# Variants of a minibinder against a barstar domain-containing protein

The target is a barstar (barnase inhibitor) domain-containing protein.

Target sequence: MTYGSRPGNLPGFMNDPNDDDGSQVVKLDHAESRELEALSLNRFPPTVSAGLDWDSAVYDERRSWGDEDDWAKIAADLLTPYVSEGRRVAVFWGDLRVPTVTIPAETAVRHARKLLSMEPHFWIYPLGGPVLIECLMDGQVTVAPIPSG

Starting binder sequence: MKELKPYVKKQEDGTVLLSTSKKGLDKGMSLAVNYTEEEAKQLLEDAIEFAKENGFTTPNEQAIYVARLLYTIKRENQ

Co-folded model of the target and the binder:
């Protein structure tokens, strides 16, 4: 099993160099991904199967989505502050074969439905920011402040 | 943080749950019916060992990578 060995499993636009949004995608190698994970995802208490342990962790909010349109609206709401700033976000996939990417927050909003349908288990980290967003296939989205330390 | 341990439980539908914590076992990852408890336990032990071998030194980091490794393996088998 090898990190990033299935880049073809990324949403299709991320592999299309002729797509304006695709040209903005940066695929990270494992070392680069681990640096960002250490600043964010890896600071939270884990479970082994479904997302992070929200019984133990502090979170700002949790929302439920029933379909892709619901998720797209939630993603727009949550990422709008970072779109205004021109900030990039990292997307960590539950499937380690799919390489971590950074993309503009605006791109994440525009293609939110594609994020859900390709890998419905992922986290979004606005780079340098104070929060992690978790999206799970069971319809739960959690926004939480990254533990300091 | 507590050291990770392999927990497994056979379900009535023939699938096997696995978790790195006893408390989380009922929310554990479910493997297909063709896995035995022994096979699932060995898989979980191997995943924990892999996380340690790849430099994940705290139990917290190890547990997150174990979860992603198991999720990845489940996806491979589909």
């Amino acid at each position: 099993m090898t990190y990033g060995s299935r880049p073809g499993n990324l949403p299709g636009f991320m592999n299309d160099p002729n797509d304006d949004d695709g040209s903005q995608v940066v695929k990270l190698d494992h070392a680069e991904s681990r640096e960002l994970e250490a600043l964010s995802l890896n600071r939270f208490p884990p479970t082994v199967s479904a997302g992070l342990d929200w019984d133990s962790a502090v979170y700002d909010e949790r929302r439920s989505w029933g379909d892709e349109d619901d998720w797209a609206k939630i993603a727009a709401d949550l990422l709008t502050p970072y779109v205004s700033e021109g900030r990039r976000v990292a997307v960590f996939w539950g499937d380690l074969r799919v390489p971590t990417v950074t993309i503009p927050a605006e791109t994440a909003v525009r293609h939110a439905r594609k994020l859900l349908s390709m890998e419905p288990h992922f986290w979004i980290y606005p780079l340098g920011g104070p929060v992690l967003i978790e999206c799970l296939m069971d319809g739960q989205v959690t926004v939480a402040p990254i533990p300091s330390g | 943080m507590k050291e990770l341990k392999p927990y497994v439980k056979k379900q009535e539908d023939g699938t096997v749950l696995l978790s790195t914590s006893k408390k989380g076992l009922d929310k554990g990852m479910s493997l297909a019916v063709n896995y035995t408890e022994e096979e699932a336990k060995q898989l979980l032990e191997d995943a924990i060992e892999f996380a340690k071998e790849n430099g994940f030194t705290t139990p917290n980091e190890q547990a997150i990578y174990v979860a992603r490794l198991l999720y990845t393996i489940k996806r491979e088998n589909q």

All structures and binding effects described here come from computation rather than measurement.

## 1. p.Arg68Ser + p.Thr72Asn

The first variant modeled is p.Arg68Ser + p.Thr72Asn, and it appears to impair binding. In the binder's third helix, Arg68 originally forms a salt bridge with target Glu37 and hydrogen-bonds to the backbone of target Trp93, while Thr72 bonds to that of target Leu96. The variant cannot be placed reliably, and neither change can be blamed alone. The starting design remains the incumbent.

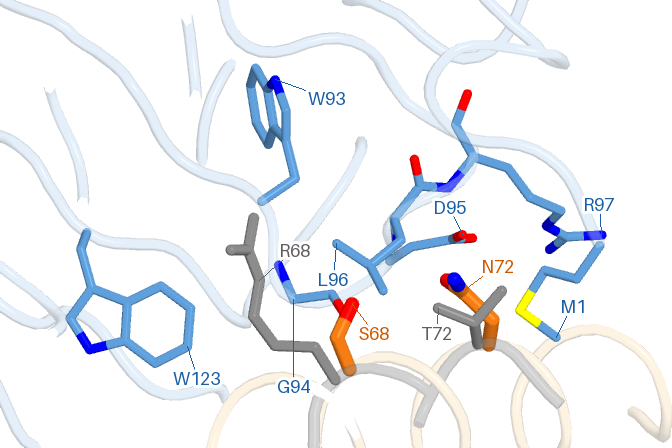
p.Arg68Ser + p.Thr72Asn laid onto the earlier pose near target Trp93, Leu96 and Arg97, with old side chains gray, new ones orange and target residues blue. Each close-up shows one of several predicted models, with close polar atoms joined by dashes; only those that persist from model to model count as bonds in the text.

## 2. p.Arg68Met

Predicted binding by p.Arg68Met resembles that of the incumbent, which stays. Methionine gives up arginine's polar bonds and lies against target Met1, Asp95, Leu96 and Arg97. The binder shifts, and new contacts, including a hydrogen bond from its Ser21 to target Asp53, may compensate.

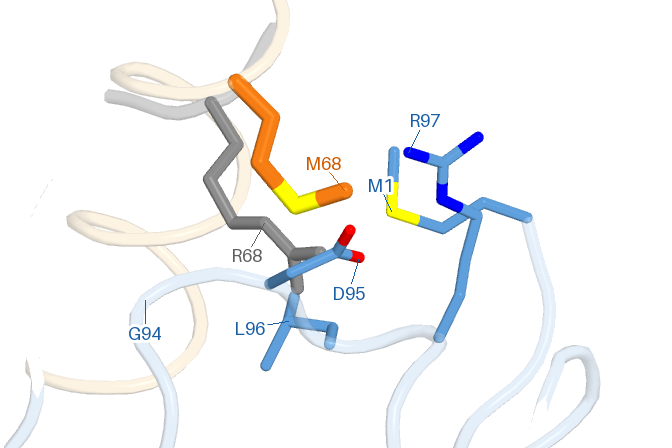
p.Arg68Met near target Met1, Asp95, Leu96 and Arg97, with the old binder laid onto the new pose.

## 3. p.Asn60Ile

For p.Asn60Ile, the computed verdict is a loss. Asn60, in the binder's third helix, hydrogen-bonds to the backbone of target Asn42 and Phe44. An isoleucine side chain cannot make such bonds, which may contribute, although the variant's placement is too uncertain to interpret.

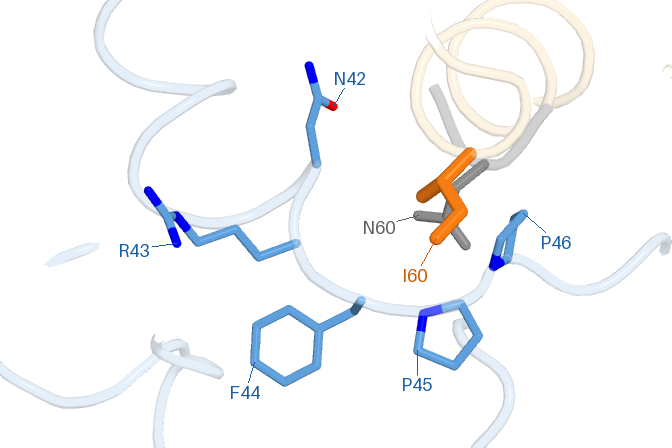
p.Asn60Ile beside target Asn42, Phe44 and Pro46.

## 4. p.Phe56Tyr

Modeled next is p.Phe56Tyr, which appears to enhance binding greatly and becomes the incumbent. In a binder loop, phenylalanine rests against target Arg34. Tyrosine keeps that contact and adds hydrogen bonds to target His30 and Glu37, suggesting that its hydroxyl suits the polar groups around the ring.

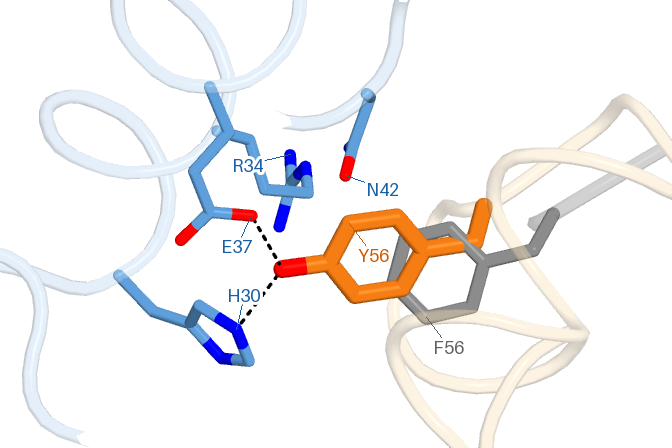
p.Phe56Tyr among target His30, Arg34 and Glu37.

## 5. p.Ile64Leu + p.Glu76Arg

Binding by p.Ile64Leu + p.Glu76Arg is predicted to trail far behind the incumbent's. In the binder's third helix, Ile64 contacts target Leu41, Asn42, Pro46 and Leu52; the differently branched leucine misses Pro46. Further along, Arg76 brings a positive charge close to target Arg97, which glutamate only grazed. Poorer fit, repulsion or both could be responsible.

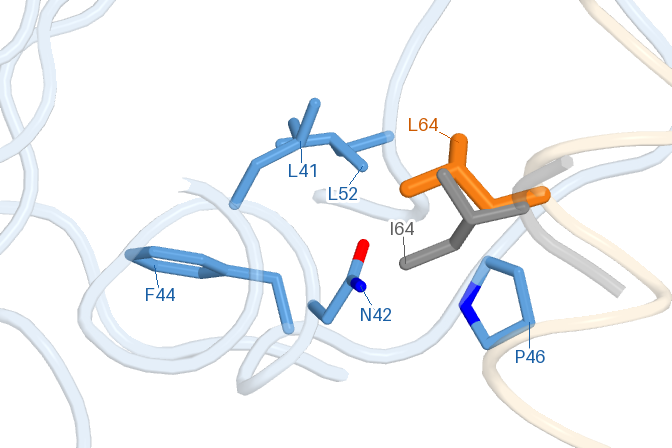
p.Ile64Leu among target Leu41, Asn42, Pro46 and Leu52.

## 6. p.Gly24Gln

The predicted verdict on p.Gly24Gln is a gain, and the change is carried forward. Glycine in the binder's first helix scarcely reaches target Val48. Glutamine hydrogen-bonds to target Asp53 and the backbone of target Pro46, so its long, polar side chain probably supplies an additional anchor.

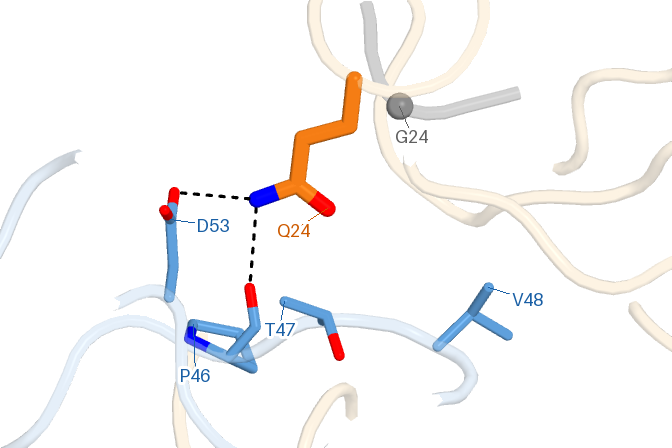
p.Gly24Gln near target Pro46, Val48 and Asp53.

## 7. p.Tyr56Val

When modeled, p.Tyr56Val appears to impair binding severely. Valine loses the hydrogen bonds to target His30 and Glu37 and hardly reaches target Arg34; binder Asn54 also loses its contacts. Together with the phenylalanine comparison, this suggests that the position needs both reach and a polar tip.

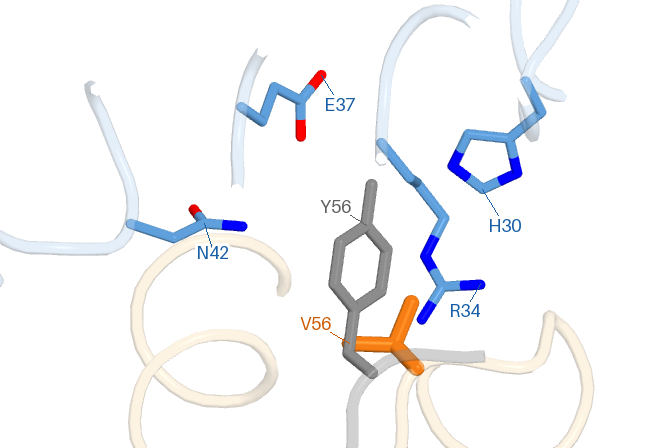
p.Tyr56Val among target His30, Arg34 and Glu37.

## 8. p.Asn60His

Computed binding by p.Asn60His falls short of the incumbent's. Histidine retains the hydrogen bonds to the backbone of target Asn42 and Phe44, so the contacts do not explain the loss. Its ring may fit less comfortably than the compact amide.

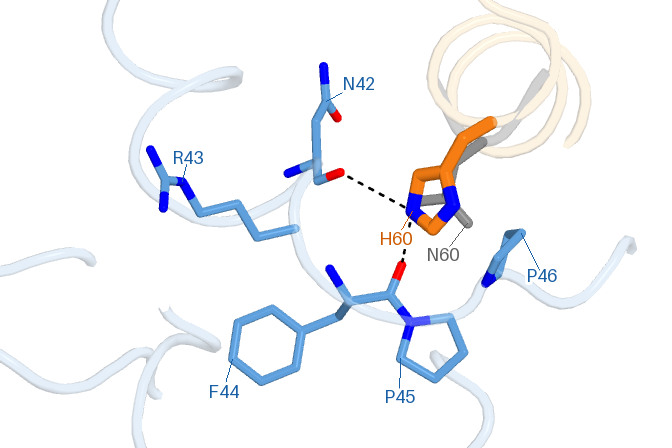
p.Asn60His beside target Asn42, Arg43 and Phe44.

## 9. p.Phe50Leu + p.Tyr65Phe

For p.Phe50Leu + p.Tyr65Phe, the prediction is neutral, and the incumbent stays. Leu50, in the binder's second helix, lacks phenylalanine's contact with target Met1. Binder Phe65 keeps its contact with target Leu96 but no longer meets target His30. Both lost contacts seem dispensable in this combination.

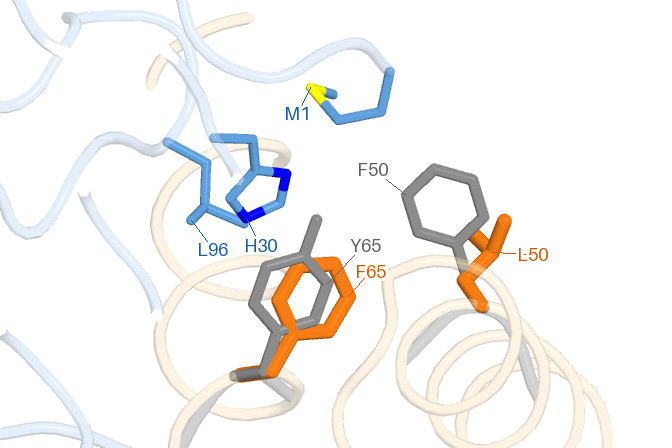
p.Phe50Leu + p.Tyr65Phe near target Met1, His30 and Leu96.

## 10. p.Leu18Glu + p.Asn54Tyr

The modeled pair p.Leu18Glu + p.Asn54Tyr appears to weaken binding sharply. Binder position 18, in the second strand, only brushes target Val48 either way. Binder Tyr54, like asparagine, contacts target His30 and bonds through its own backbone to target Arg34. These contacts leave the loss unexplained; a charge replacing leucine might disturb the binder's fold.

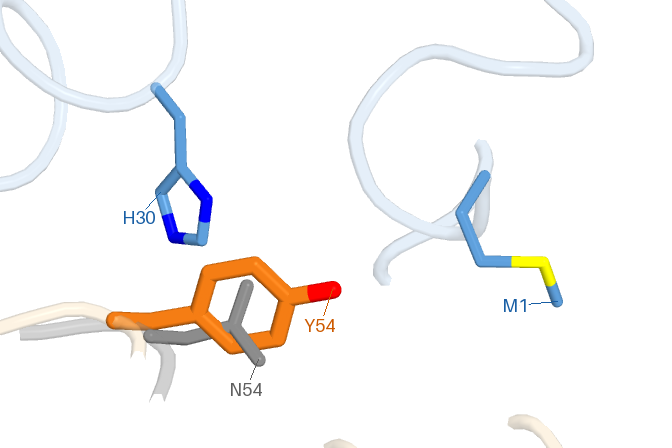
p.Asn54Tyr near target Met1 and His30.

## 11. p.Ser30Ala + p.Phe50Glu

Predicted binding by p.Ser30Ala + p.Phe50Glu surpasses the incumbent's, and both changes are kept. Binder loop position 30 remains at the margin of target Val48. Binder Glu50 exchanges a nonpolar contact with target Met1 for a hydrogen bond to target Thr2. That bond is a plausible contributor, but neither change is tested alone.

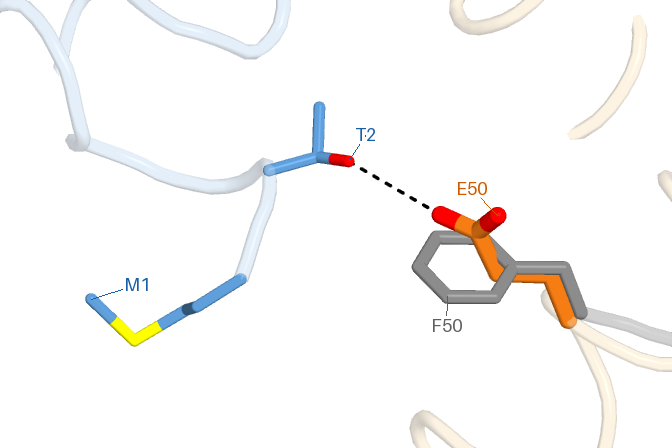
p.Phe50Glu beside target Met1 and Thr2.

## 12. p.Glu61Ile + p.Tyr71Phe

The computed verdict on p.Glu61Ile + p.Tyr71Phe is a large loss. In the binder's third helix, position 61 loses its charge but still contacts target Asn42. Binder Phe71 stays against target Gly94, Asp95 and His121, but lacks the hydroxyl that bonded to the backbone of target Glu119. Either missing polar group could matter.

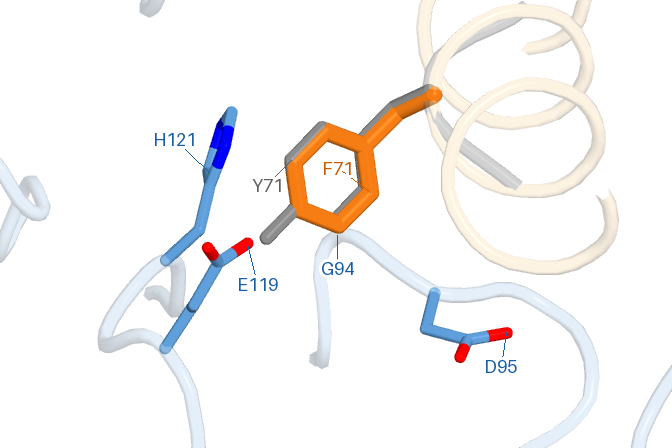
p.Tyr71Phe among target Gly94, Asp95, Glu119 and His121.

## 13. p.Ile64Trp

In the model, p.Ile64Trp appears to leave binding essentially unaffected, and it is not adopted. Tryptophan retains isoleucine's contacts, extends to target Ala50, Gly51 and Trp123, and hydrogen-bonds to the backbone of target Leu41 and Phe44. Packing lost by binder Tyr56 and Arg68 may offset these additions.

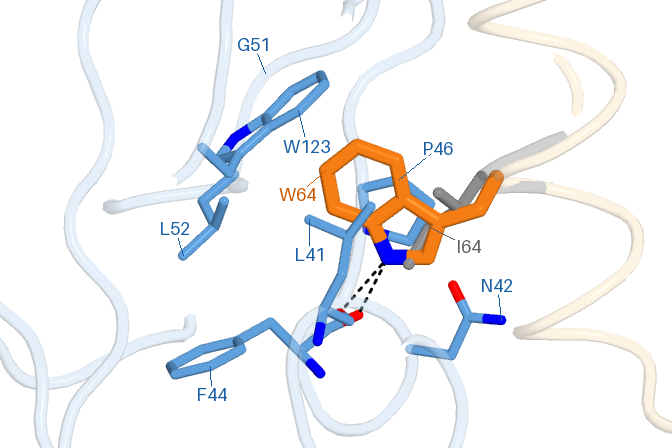
p.Ile64Trp among target Leu41, Phe44, Leu52 and Trp123.

## 14. p.Asn60Trp

Binding by p.Asn60Trp is expected to trail the incumbent's. Tryptophan lies along target Phe44, Pro45 and Pro46 and keeps the bond to the Phe44 backbone, but loses the one to target Asn42. Added surface apparently cannot replace asparagine's fit.

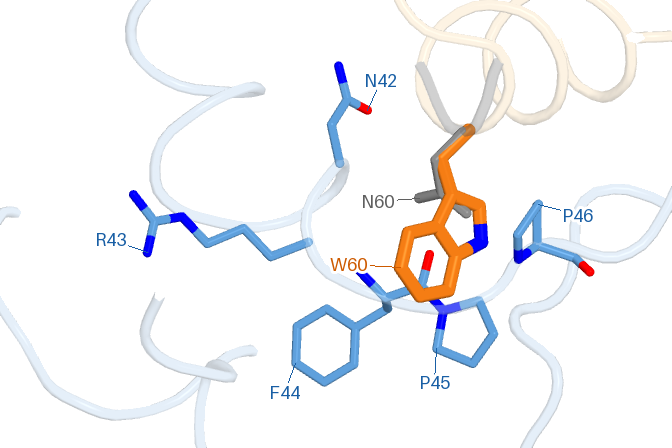
p.Asn60Trp beside target Phe44, Pro45 and Pro46.

## 15. p.Asn60Leu

For p.Asn60Leu, the predicted verdict is a loss. Leucine is near asparagine in size but nonpolar, and trades both hydrogen bonds for contact with target Arg43. Across the replacements, this site seems to prefer a side chain that is both compact and polar.

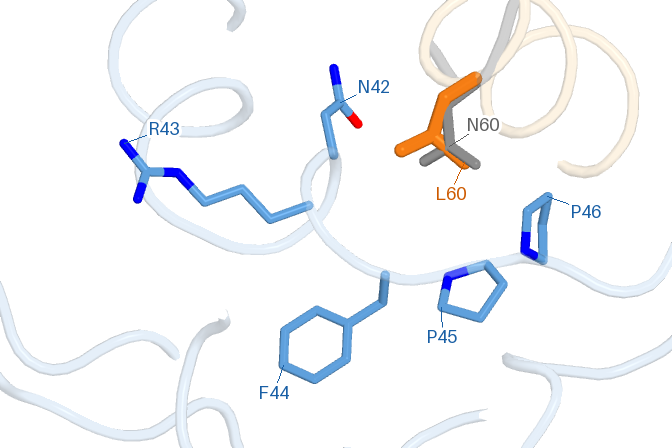
p.Asn60Leu beside target Asn42, Arg43 and Phe44.

## 16. p.Arg75Lys

Here the modeled change is p.Arg75Lys, which appears to make little difference to binding; the incumbent stays. Near the end of the binder's third helix, arginine forms a salt bridge with target Glu119, whereas lysine only skims target Asp95, Arg97 and Glu119. The bridge therefore seems to contribute little.

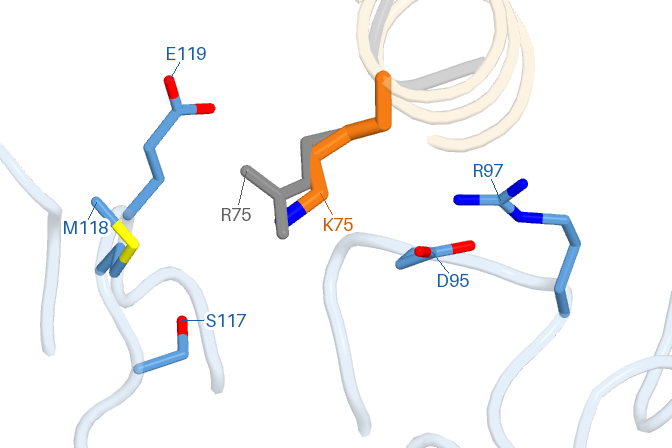
p.Arg75Lys near target Asp95, Arg97 and Glu119.

## 17. p.Glu61Leu + p.Leu69Tyr

Predicted binding by p.Glu61Leu + p.Leu69Tyr falls far below the incumbent's. Binder Leu61 still contacts target Asn42. The bulkier binder Tyr69 meets target Met1 in place of Leu96, and binder Glu50 switches its hydrogen bond from target Thr2 to the Met1 backbone. This rearrangement or the lost charge at position 61 may be responsible.

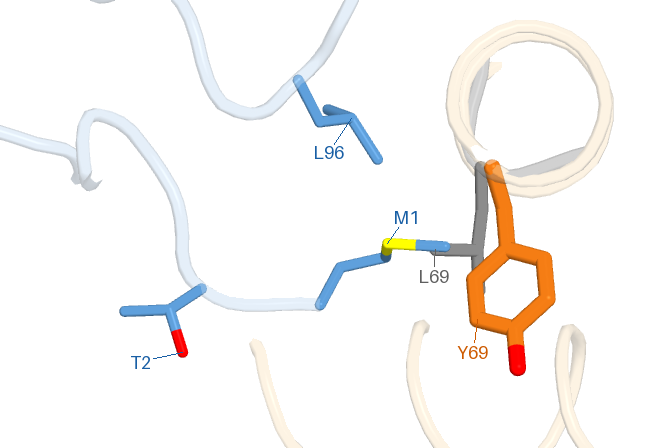
p.Leu69Tyr near target Met1, Thr2 and Leu96.

## What the predictions favor

The best design is variant 11, which carries p.Gly24Gln + p.Ser30Ala + p.Phe50Glu + p.Phe56Tyr. It is predicted to bind far better than the starting design, with a confidently modeled interface.

Final binder sequence: MKELKPYVKKQEDGTVLLSTSKKQLDKGMALAVNYTEEEAKQLLEDAIEEAKENGYTTPNEQAIYVARLLYTIKRENQ

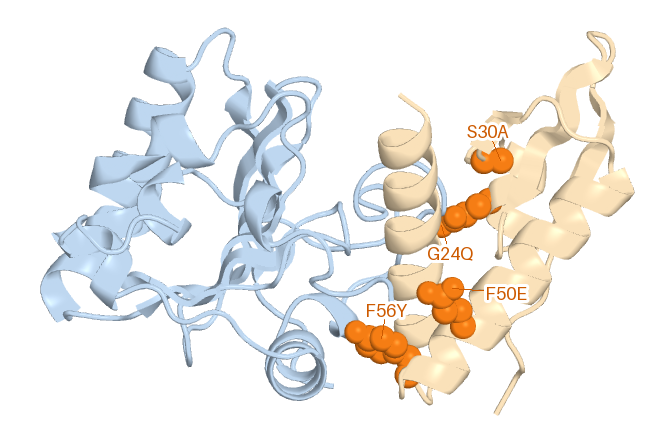
The final complex, with the target pale blue, the binder pale orange and side chains that differ from the start as orange spheres.

The binder's third helix carries most of the interface, supported by the preceding loop and the first two helices. The predictions most clearly favor well-fitted hydrogen-bonding side chains at three binder positions: tyrosine at 56 for target His30 and Glu37, glutamine at 24 for target Pro46 and Asp53, and asparagine at 60 for the backbone of target Asn42 and Phe44. Binder Ala30 and Glu50 are favored as a pair.

Other binder positions allow some latitude. Position 64 accepts isoleucine or tryptophan against a largely nonpolar patch, 68 accepts arginine or, with a shifted pose, the similarly long methionine, and 75 accepts arginine or lysine.

The predictions argue against a small nonpolar residue at binder position 56 and bulky or nonpolar ones at 60. With less certainty, because the changes come in pairs, they also favor retaining binder Leu18, Asn54, Glu61, Leu69, Tyr71 and Thr72, and avoiding leucine at 64, serine at 68 and a positive charge at 76 beside target Arg97.